The target is RimP from a Chlorobiota bacterium, a factor that helps the small ribosomal subunit mature. Its site comprises a helix running through Leu50 and Leu61, a neighboring strand around Ser75 to Ser79, and a patch that includes Val83, Arg99, Ile158 and Phe160.

Target sequence: MPLELPGEIRSLLENACSKQHATLIDAILRGTKERMILELFVDTPEGISLEQCENINRDLLKQSETNAFLDAIRSIEVSSPGVDRPLTHWWQYPRNIGRVLEFTFLNEEIHKHGSYTLLEADEHGIVCRDSKQSKKSGNENTTFSFPYSEIQKAIVKISFN

Starting binder, a 70-residue minibinder: RSDYELVFIVIFEDDEGNYLEFTIAIRAFDDDFELRLSEALELAKELYEELEEAGFEALEVVVKLEEEEE

Co-folded model of the target and the binder:
């Protein structure tokens, strides 16, 4: 059977994150039986800080003194979500205003998949501009409004130039 | 002997899209790990603040803590 994270452990991890006013985005158990690694991906509206990650990690280390599952973990990694992970909460969008995102939508007939520049974001949805906009015939200011319920996946597009 | 390894990794982006990674790694061999951890955290925090004041934005933050048994 593959190793799975017990539900009571997931709740414990969520509580540790909430003490830092942060949200547990994902938790992954990997490695070998002799060297198990617990990865936490954590975020806040402002972006998770180094101190918040360290505080969470230290909290979990302290709890391992009384929790056998945590005591068996060799390495605890607490991190921000990687830049290539999909945004999964509305409050992750505002700090990405001005960036290009790759979108897929639940209904492709209503909203075209592709790259868009994020212009506005709030708790209800976003406003974007098609990043592939041509200079032809002055059609440069078309904007799109996407409710979060219509977005299947949104990933920040990172340029290396 | 018991070893602990703590690694802080932060990836920053400047306003021109250039990336900077800094890594702070410490190893402790005895019971004063908490003191060394606190010292490393203060150094990392100072560097973090200095880079933010210089216009870098943190993109990714990782804290790894590993315990070695001897």
């Amino acid at each position: 059977m593959p190793l799975e994270l017990p539900g009571e452990i997931r709740s414990l991890l969520e509580n540790a994150c909430s003490k830092q006013h942060a949200t547990l985005i994902d938790a992954i158990l990997r490695g070998t039986k002799e060297r198990m690694i617990l990865e936490l991906f954590v975020d806040t509206p402002e972006g998770i800080s180094l101190e918040q990650c360290e505080n969470i990690n230290r909290d979990l280390l302290k709890q391992s003194e009384t929790n056998a599952f945590l005591d068996a973990i060799r390495s605890i990694e607490v991190s921000s979500p990687g830049v290539d992970r999909p945004l999964t909460h509305w409050w992750q969008y505002p700090r990405n205003i001005g960036r290009v995102l790759e979108f897929t939508f639940l209904n492709e007939e209503i909203h075209k998949h592709g790259s868009y520049t994020l212009l506005e974001a709030d708790e209800h949805g976003i406003v974007c501009r098609d990043s592939k906009q041509s200079k032809k015939s002055g059609n440069e200011n078309t904007t799109f409004s996407f409710p979060y319920s219509e977005i299947q996946k949104a990933i920040v597009k990172i340029s290396f130039n | 002997r018991s070893d602990y390894e703590l690694v802080f990794i932060v990836i920053f982006e400047d306003d021109e899209g250039n990336y900077l990674e800094f890594t702070i790694a410490i190893r402790a061999f005895d019971d004063d790990f908490e003191l060394r951890l606190s010292e490393a955290l203060e150094l990392a925090k100072e560097l973090y603040e200095e880079l933010e004041e210089a216009g870098f934005e943190a993109l990714e933050v990782v804290v790894k803590l590993e315990e070695e048994e001897e």

The binder's third strand pairs with the target's strand, while its helix faces the target's helix. All structures and binding effects here are computed, and none has been tested by experiment. Each trial edits the current lead, initially the starting binder.

Trial 1. What do S38D and E60K do?

Prediction: Predicted affinity rises sharply, and this becomes the current lead. On the binder's helix, Asp38 forms a salt bridge with target Arg58, where serine had no lasting partner. On the third strand, Lys60 rests against target Gly82, which glutamate only grazed. Either edit could account for the gain.

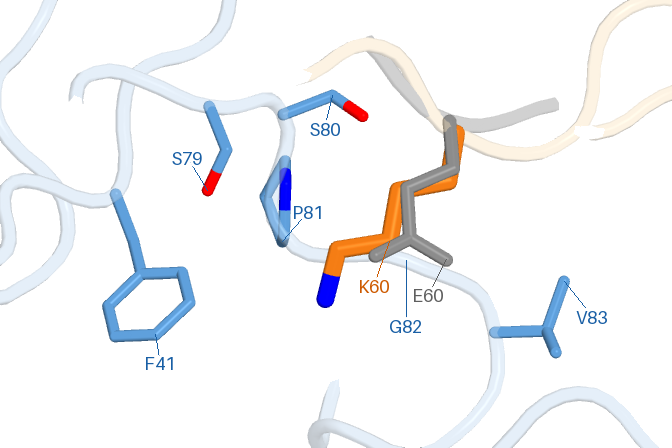
E60K beside target Ser80, Gly82 and Val83, with the old side chain gray, the new one orange and target residues blue. In every panel, a dashed line is a polar contact in that particular model; the discussion ignores those that don't recur across predictions.

Trial 2. How do L59K and V61F fare on the third strand?

Prediction: The pair is computed to be strongly unfavorable and is dropped. Lys59 gives up leucine's contact with target Val83 and sits near target Arg99, where repulsion is plausible. Phe61 retains valine's contacts with target Leu50 and Ser80.

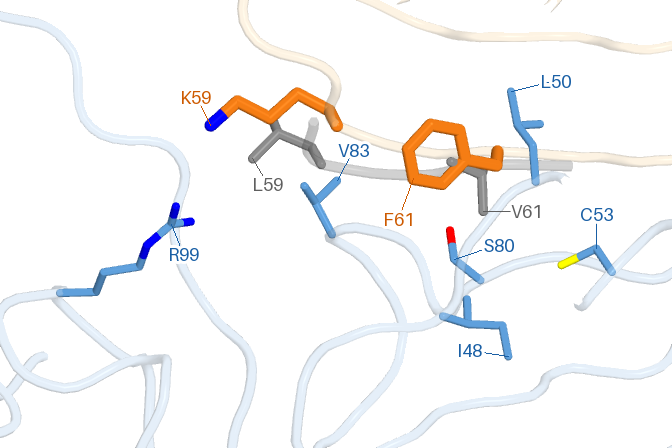
V61F and L59K near target Leu50, Ser80, Val83 and Arg99.

Trial 3. What follows from V61I, L65I and E69D?

Prediction: The variant is predicted to bind more tightly and becomes the current lead. One carbon larger than valine, Ile61 reaches target Ile48, Ser49 and Cys53 as well as Leu50, suggesting a fuller fit. Ile65 keeps target Asn57 but loses target Leu61, and Asp69, in a loop, gains a salt bridge with target Arg74.

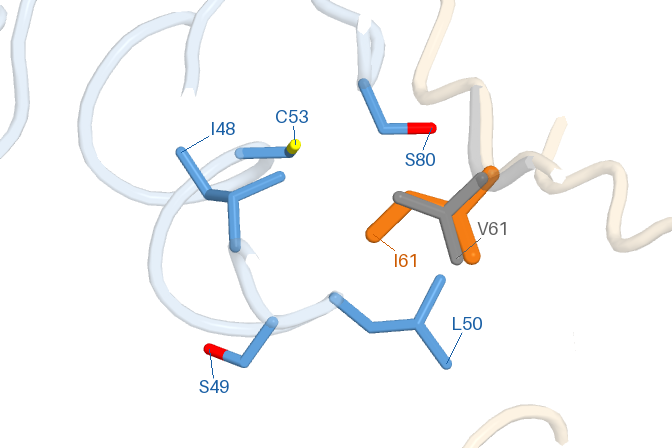
V61I among target Ile48, Ser49, Leu50 and Cys53.

Trial 4. What about E34K, I61D and E66N?

Prediction: They are predicted to be highly deleterious, with no reliable binding pose, and are discarded. Binder Glu34 and Glu66 had paired with target Arg58 and with Arg35 and Arg74, respectively. Removing both acids probably hurts, as may placing aspartate beside nonpolar target Leu50.

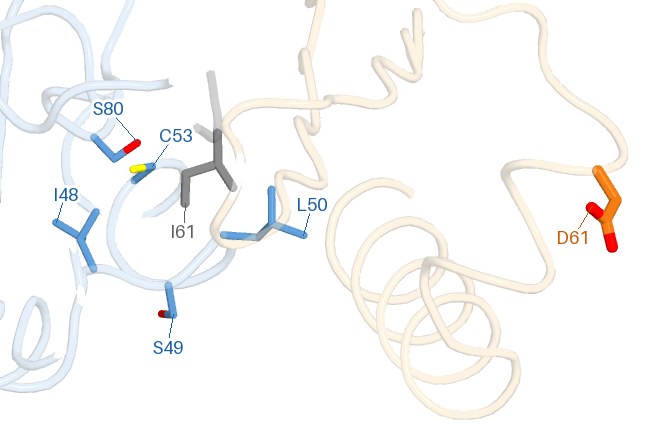
I61D, laid onto the earlier design's pose, near target Ile48, Leu50 and Cys53.

Trial 5. How does the third strand respond to I61L and V63K?

Prediction: Predicted affinity falls steeply, the binder's placement becomes uncertain, and the current lead stays. Binder Val63 lay against target Cys53 and Glu54, where a long lysine may not fit. Leucine also lacks the branch near the backbone that suits isoleucine to a strand.

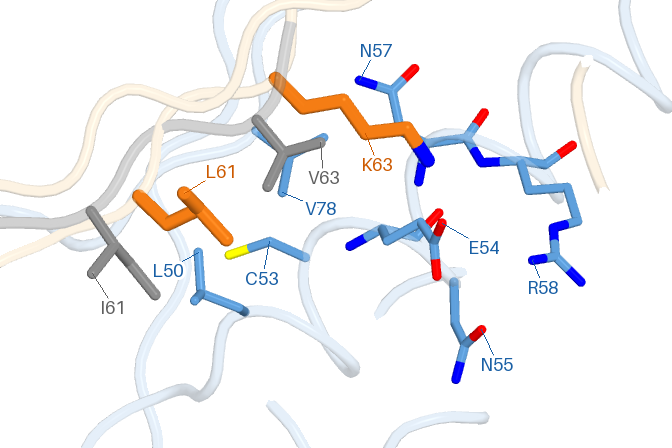
I61L and V63K, laid onto the earlier design's pose, near target Leu50, Cys53, Glu54 and Asn57.

Trial 6. What is the effect of Y4E and L41R?

Prediction: The variant is far inferior by the score and is set aside. On the first strand, Glu4 trades tyrosine's contact with target Leu61 for a salt bridge to target Arg58. On the helix, Arg41 pairs with target Glu54 but leaves Leu50 and Glu51. The new bridges apparently cannot replace the nonpolar contacts.

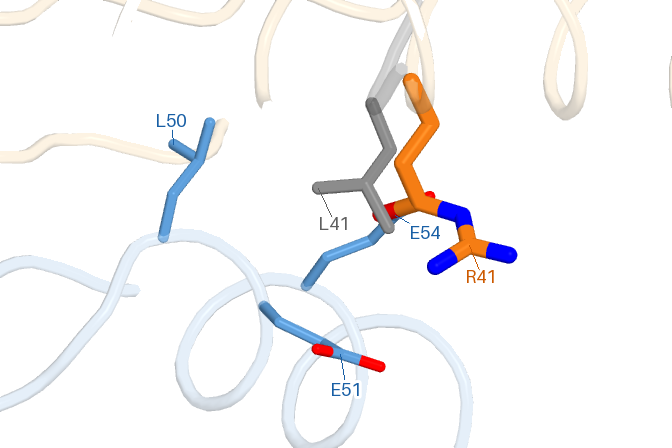
L41R facing target Leu50, Glu51 and Glu54.

Trial 7. Where do D38Y, I65S and E67Y take the design?

Prediction: It is predicted to bind much more weakly, so none is kept. Ser65 and Tyr67 add hydrogen bonds to target Asn57 and Ser64, respectively, but Tyr38 forfeits the bridge to target Arg58. That loss may matter, as may serine's weaker preference for strands.

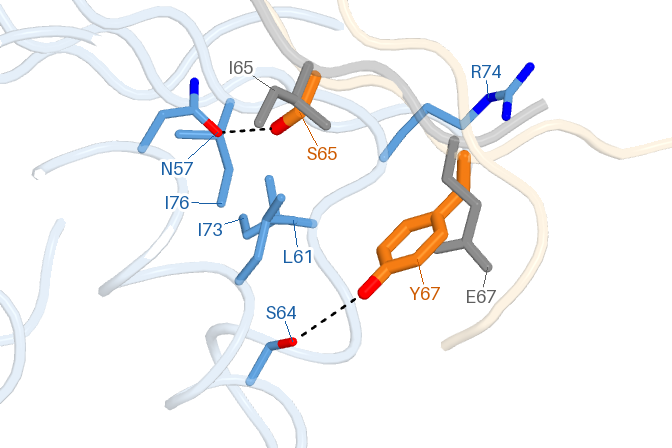
I65S and E67Y near target Asn57, Leu61, Ser64 and Arg74.

Trial 8. What happens with F8R, L41K and D69Q?

Prediction: The set is computed to be very unfavorable, yields no dependable pose, and is dropped. Binder Phe8 and Leu41 both lay against the target's helix, and Asp69 paired with target Arg74. Although target Glu51 and Glu54 are acidic, this face seems to prefer nonpolar partners at these two helix-facing positions.

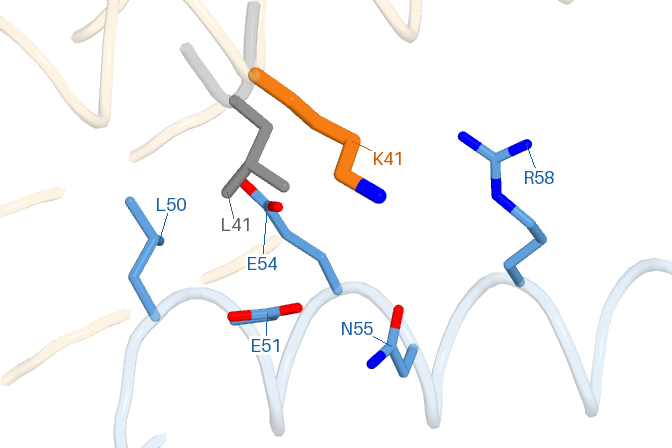
L41K near target Leu50, Glu51 and Glu54.

Trial 9. How do Y48M and K64H compare with the current lead?

Prediction: Predicted affinity falls, and neither is kept. Met48, on the helix, still meets target Leu50, and His64 adds hydrogen bonds to target Ser75 and Glu77. However, binder Ile61 slips from target Ile48 and Cys53, so a looser fit may be responsible.

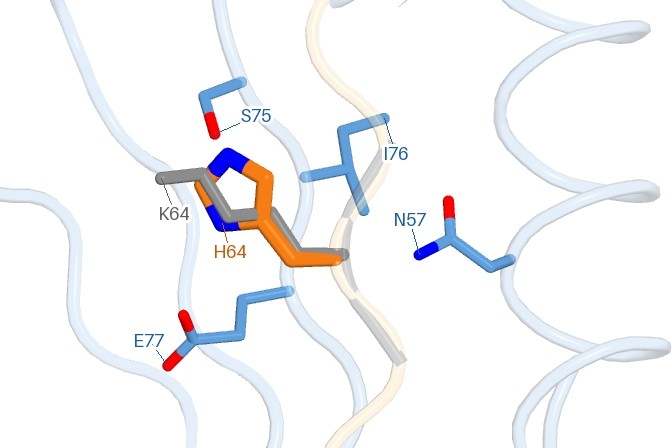
K64H beside target Ser75 and Glu77.

Trial 10. What comes of L41P, K60Y and I61V?

Prediction: They are predicted to be severely deleterious, leaving the pose unresolved and the current lead unchanged. Proline probably disrupts the binder's helix where Leu41 met target Leu50. Valine worked at position 61 in the starting binder, so it is a less likely cause, and the effect of tyrosine near target Gly82 is unknown.

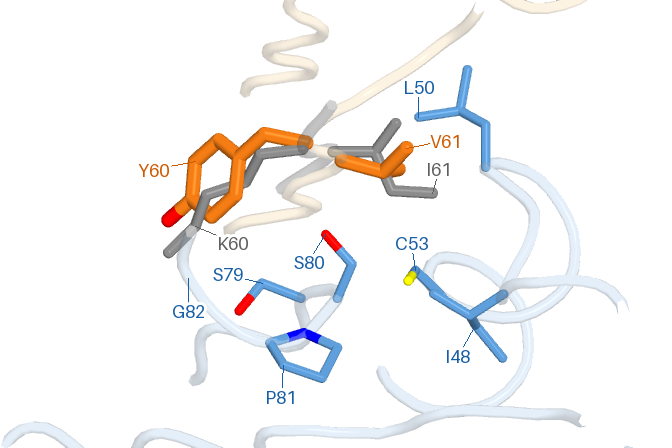
I61V and K60Y near target Leu50, Cys53, Ser80 and Gly82.

Trial 11. What do I61F and K64D bring?

Prediction: The variant is predicted to bind far more weakly and is discarded. Phe61 loses isoleucine's contact with target Cys53. Asp64 hydrogen-bonds to target Ser75 but puts a negative charge beside target Glu77, which probably repels it.

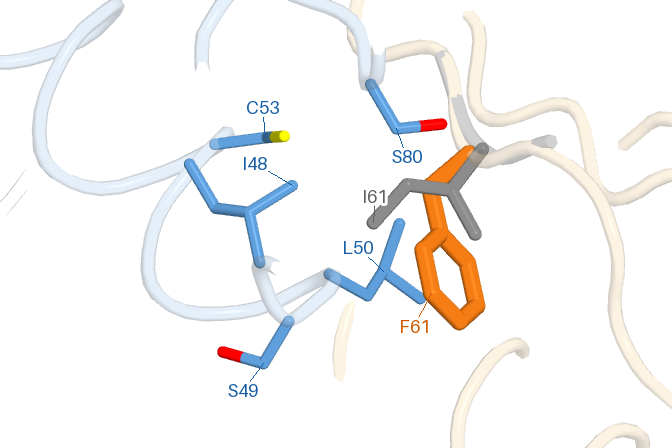
I61F among target Ile48, Ser49, Leu50 and Cys53.

Trial 12. How do V62T, K64R and E67K play out along the third strand?

Prediction: The combination is predicted to be beneficial and becomes the current lead. Thr62 keeps valine's branched shape while adding a hydrogen bond to target Ser79. Arg64 turns a simple contact with target Glu77 into a salt bridge, and Lys67 gains one with target Asp71. All three plausibly complement this polar stretch.

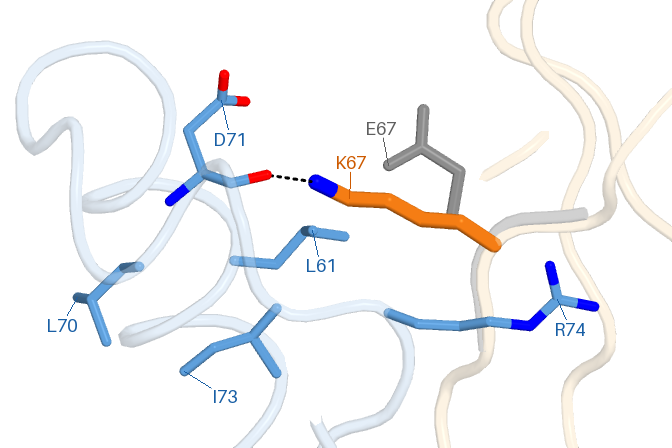
E67K near target Asp71 and Arg74.

Trial 13. What results from Y4Q and A44D?

Prediction: The pair is computed to be strongly unfavorable, gives no trustworthy pose, and is dropped. Glutamine removes the ring that touched target Leu61. Binder Ala44 only brushed target Leu50, but a charge so near that nonpolar side chain may be costly.

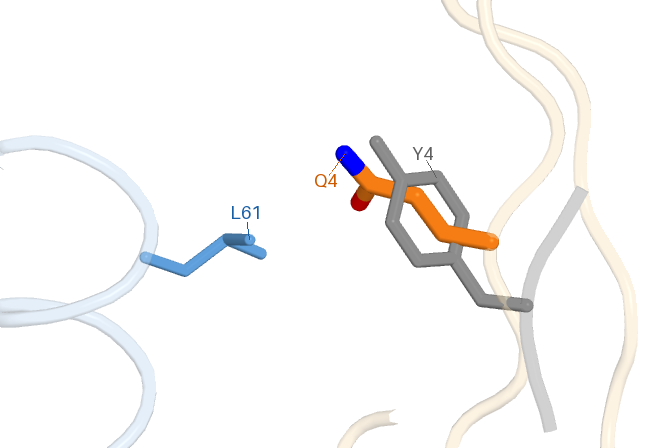
Y4Q beside target Leu61.

Trial 14. What about E16P, E57D and L59F?

Prediction: Predicted affinity falls greatly, and the current lead stands. Pro16, in a loop, loses a backbone hydrogen bond with target Asn161, and the shorter Asp57 no longer bridges to target Arg99. Phe59 adds target Ile158 to its Val83 contact, apparently without making up the difference.

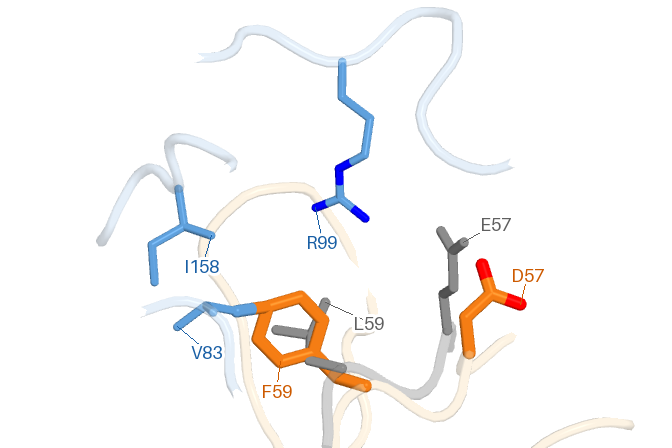
L59F and E57D near target Val83, Arg99 and Ile158.

Trial 15. How does the binder take F8A and K67R?

Prediction: It is far inferior by the score, so neither edit stays. Arg67 keeps the bridge to target Asp71 and adds hydrogen bonds to target Ser64 and Leu70. Ala8 loses phenylalanine's contact with target Glu54, and binder Tyr4 and Val10 lose theirs too, suggesting that the ring supports this face.

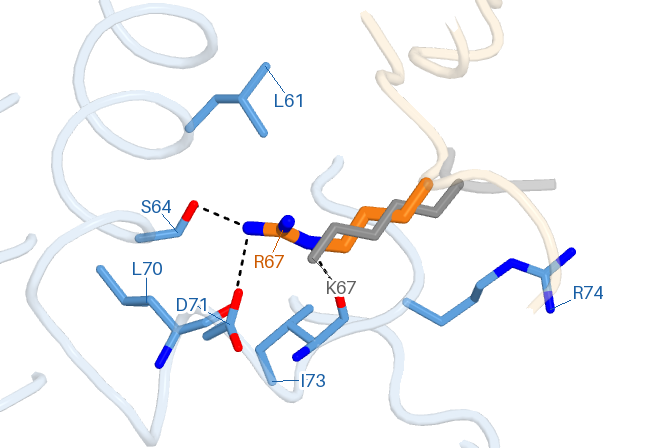
K67R near target Ser64, Leu70, Asp71 and Arg74.

Trial 16. What is the outcome of E16R and L59D?

Prediction: They are predicted to be highly deleterious and are set aside. Arg16 loses the hydrogen bond to target Asn161. Asp59 bonds to the backbone of target Val83, but a charge is probably a poor substitute for leucine beside that nonpolar residue.

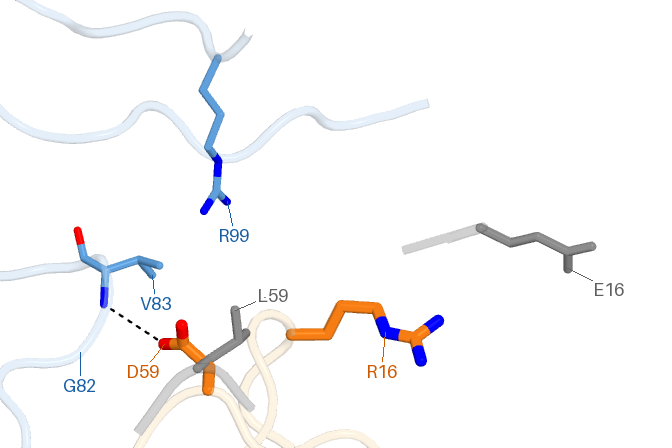
L59D and E16R, with target Gly82, Val83 and Arg99.

Trial 17. What do G17V and Y19I do on the second strand?

Prediction: The variant is predicted to bind more weakly and is not kept. Val17 settles against target Ser159 and Phe160, which glycine only skimmed. Ile19, however, loses tyrosine's contacts with target Ile158 and Phe160 and its hydrogen bond to Ser159, probably the greater change.

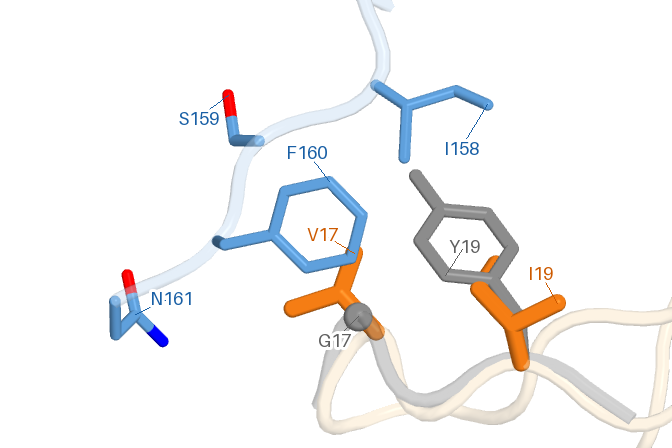
G17V and Y19I near target Ile158, Ser159 and Phe160.

Trial 18. How do E13I and V63N fare?

Prediction: Predicted affinity rises, making this the current lead. On the first strand, Ile13 exchanges a salt bridge with target Arg99 for nonpolar contact with Ile158 and Phe160. Asn63 preserves valine's contacts and adds a side-chain hydrogen bond to target Asn57. Unlike lysine, it may be compact enough for this spot.

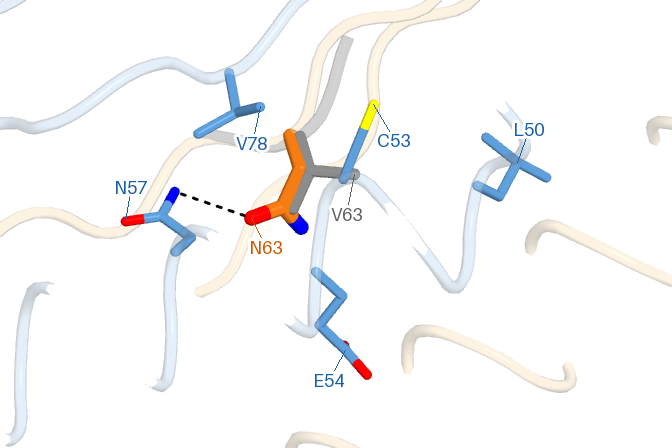
V63N beside target Cys53, Glu54, Asn57 and Val78.

Trial 19. What changes with Y48F and K67F?

Prediction: The pair is predicted to be neutral, and the current lead remains. Phe48 meets target Leu50 as tyrosine did. Phe67 loses the bridge to target Asp71 but keeps its backbone bonds to Arg74, so that bridge and the tyrosine hydroxyl both seem dispensable, unless the edits offset each other.

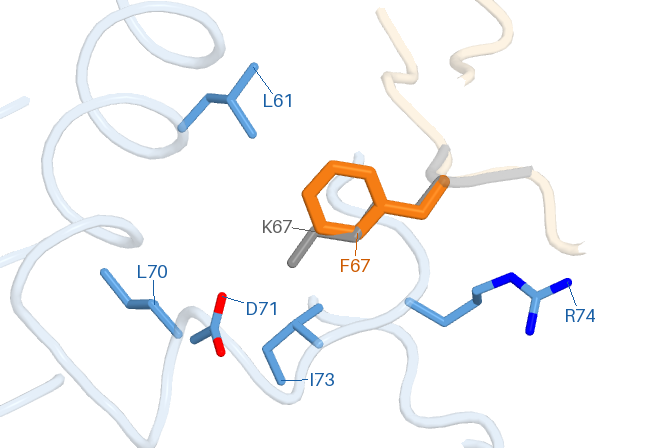
K67F near target Asp71 and Arg74.

The best design comes from trial 18 and carries E13I, S38D, E60K, V61I, V62T, V63N, K64R, L65I, E67K and E69D. It is predicted to bind far more tightly than the start, with a confidently modeled interface.

Final sequence: RSDYELVFIVIFIDDEGNYLEFTIAIRAFDDDFELRLDEALELAKELYEELEEAGFEALKITNRIEKEDE

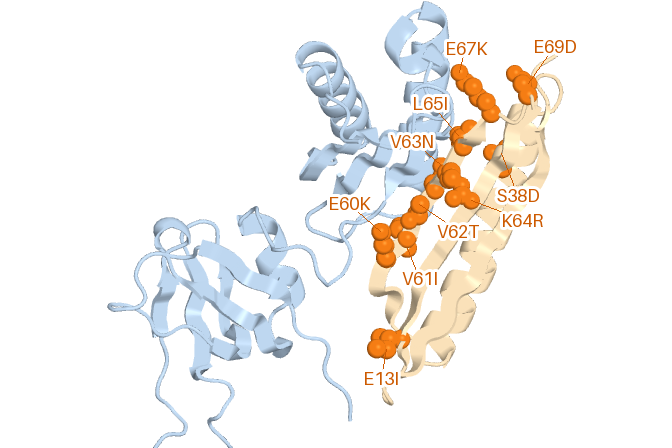
The final complex, with the target pale blue, the binder pale orange and side chains that differ from the start as orange spheres.

Because every trial combines edits, preferences at single positions are inferences. The predictions favor a binder strand whose positions 61, 63, 65 and 67 bond to the target's backbone from Ser80 to Arg74. Along it, they favor isoleucine at 61 against target Leu50 and Cys53, compact side chains at 62 and 63 that can hydrogen-bond, and arginine at 64 opposite target Glu77. Position 67 appears more tolerant.

Around that strand, they favor rings at binder positions 4, 8 and 48 and leucine at 41 against the target's helix, with Ile13 and Leu59 covering target Ile158, Phe160 and Val83. Acids at binder positions 34, 38, 57 and 66 suit the target's arginines. The changes to avoid, by these predictions, are charges at the nonpolar contacts, phenylalanine at 61, an acid facing target Glu77, and proline in the binder's helix.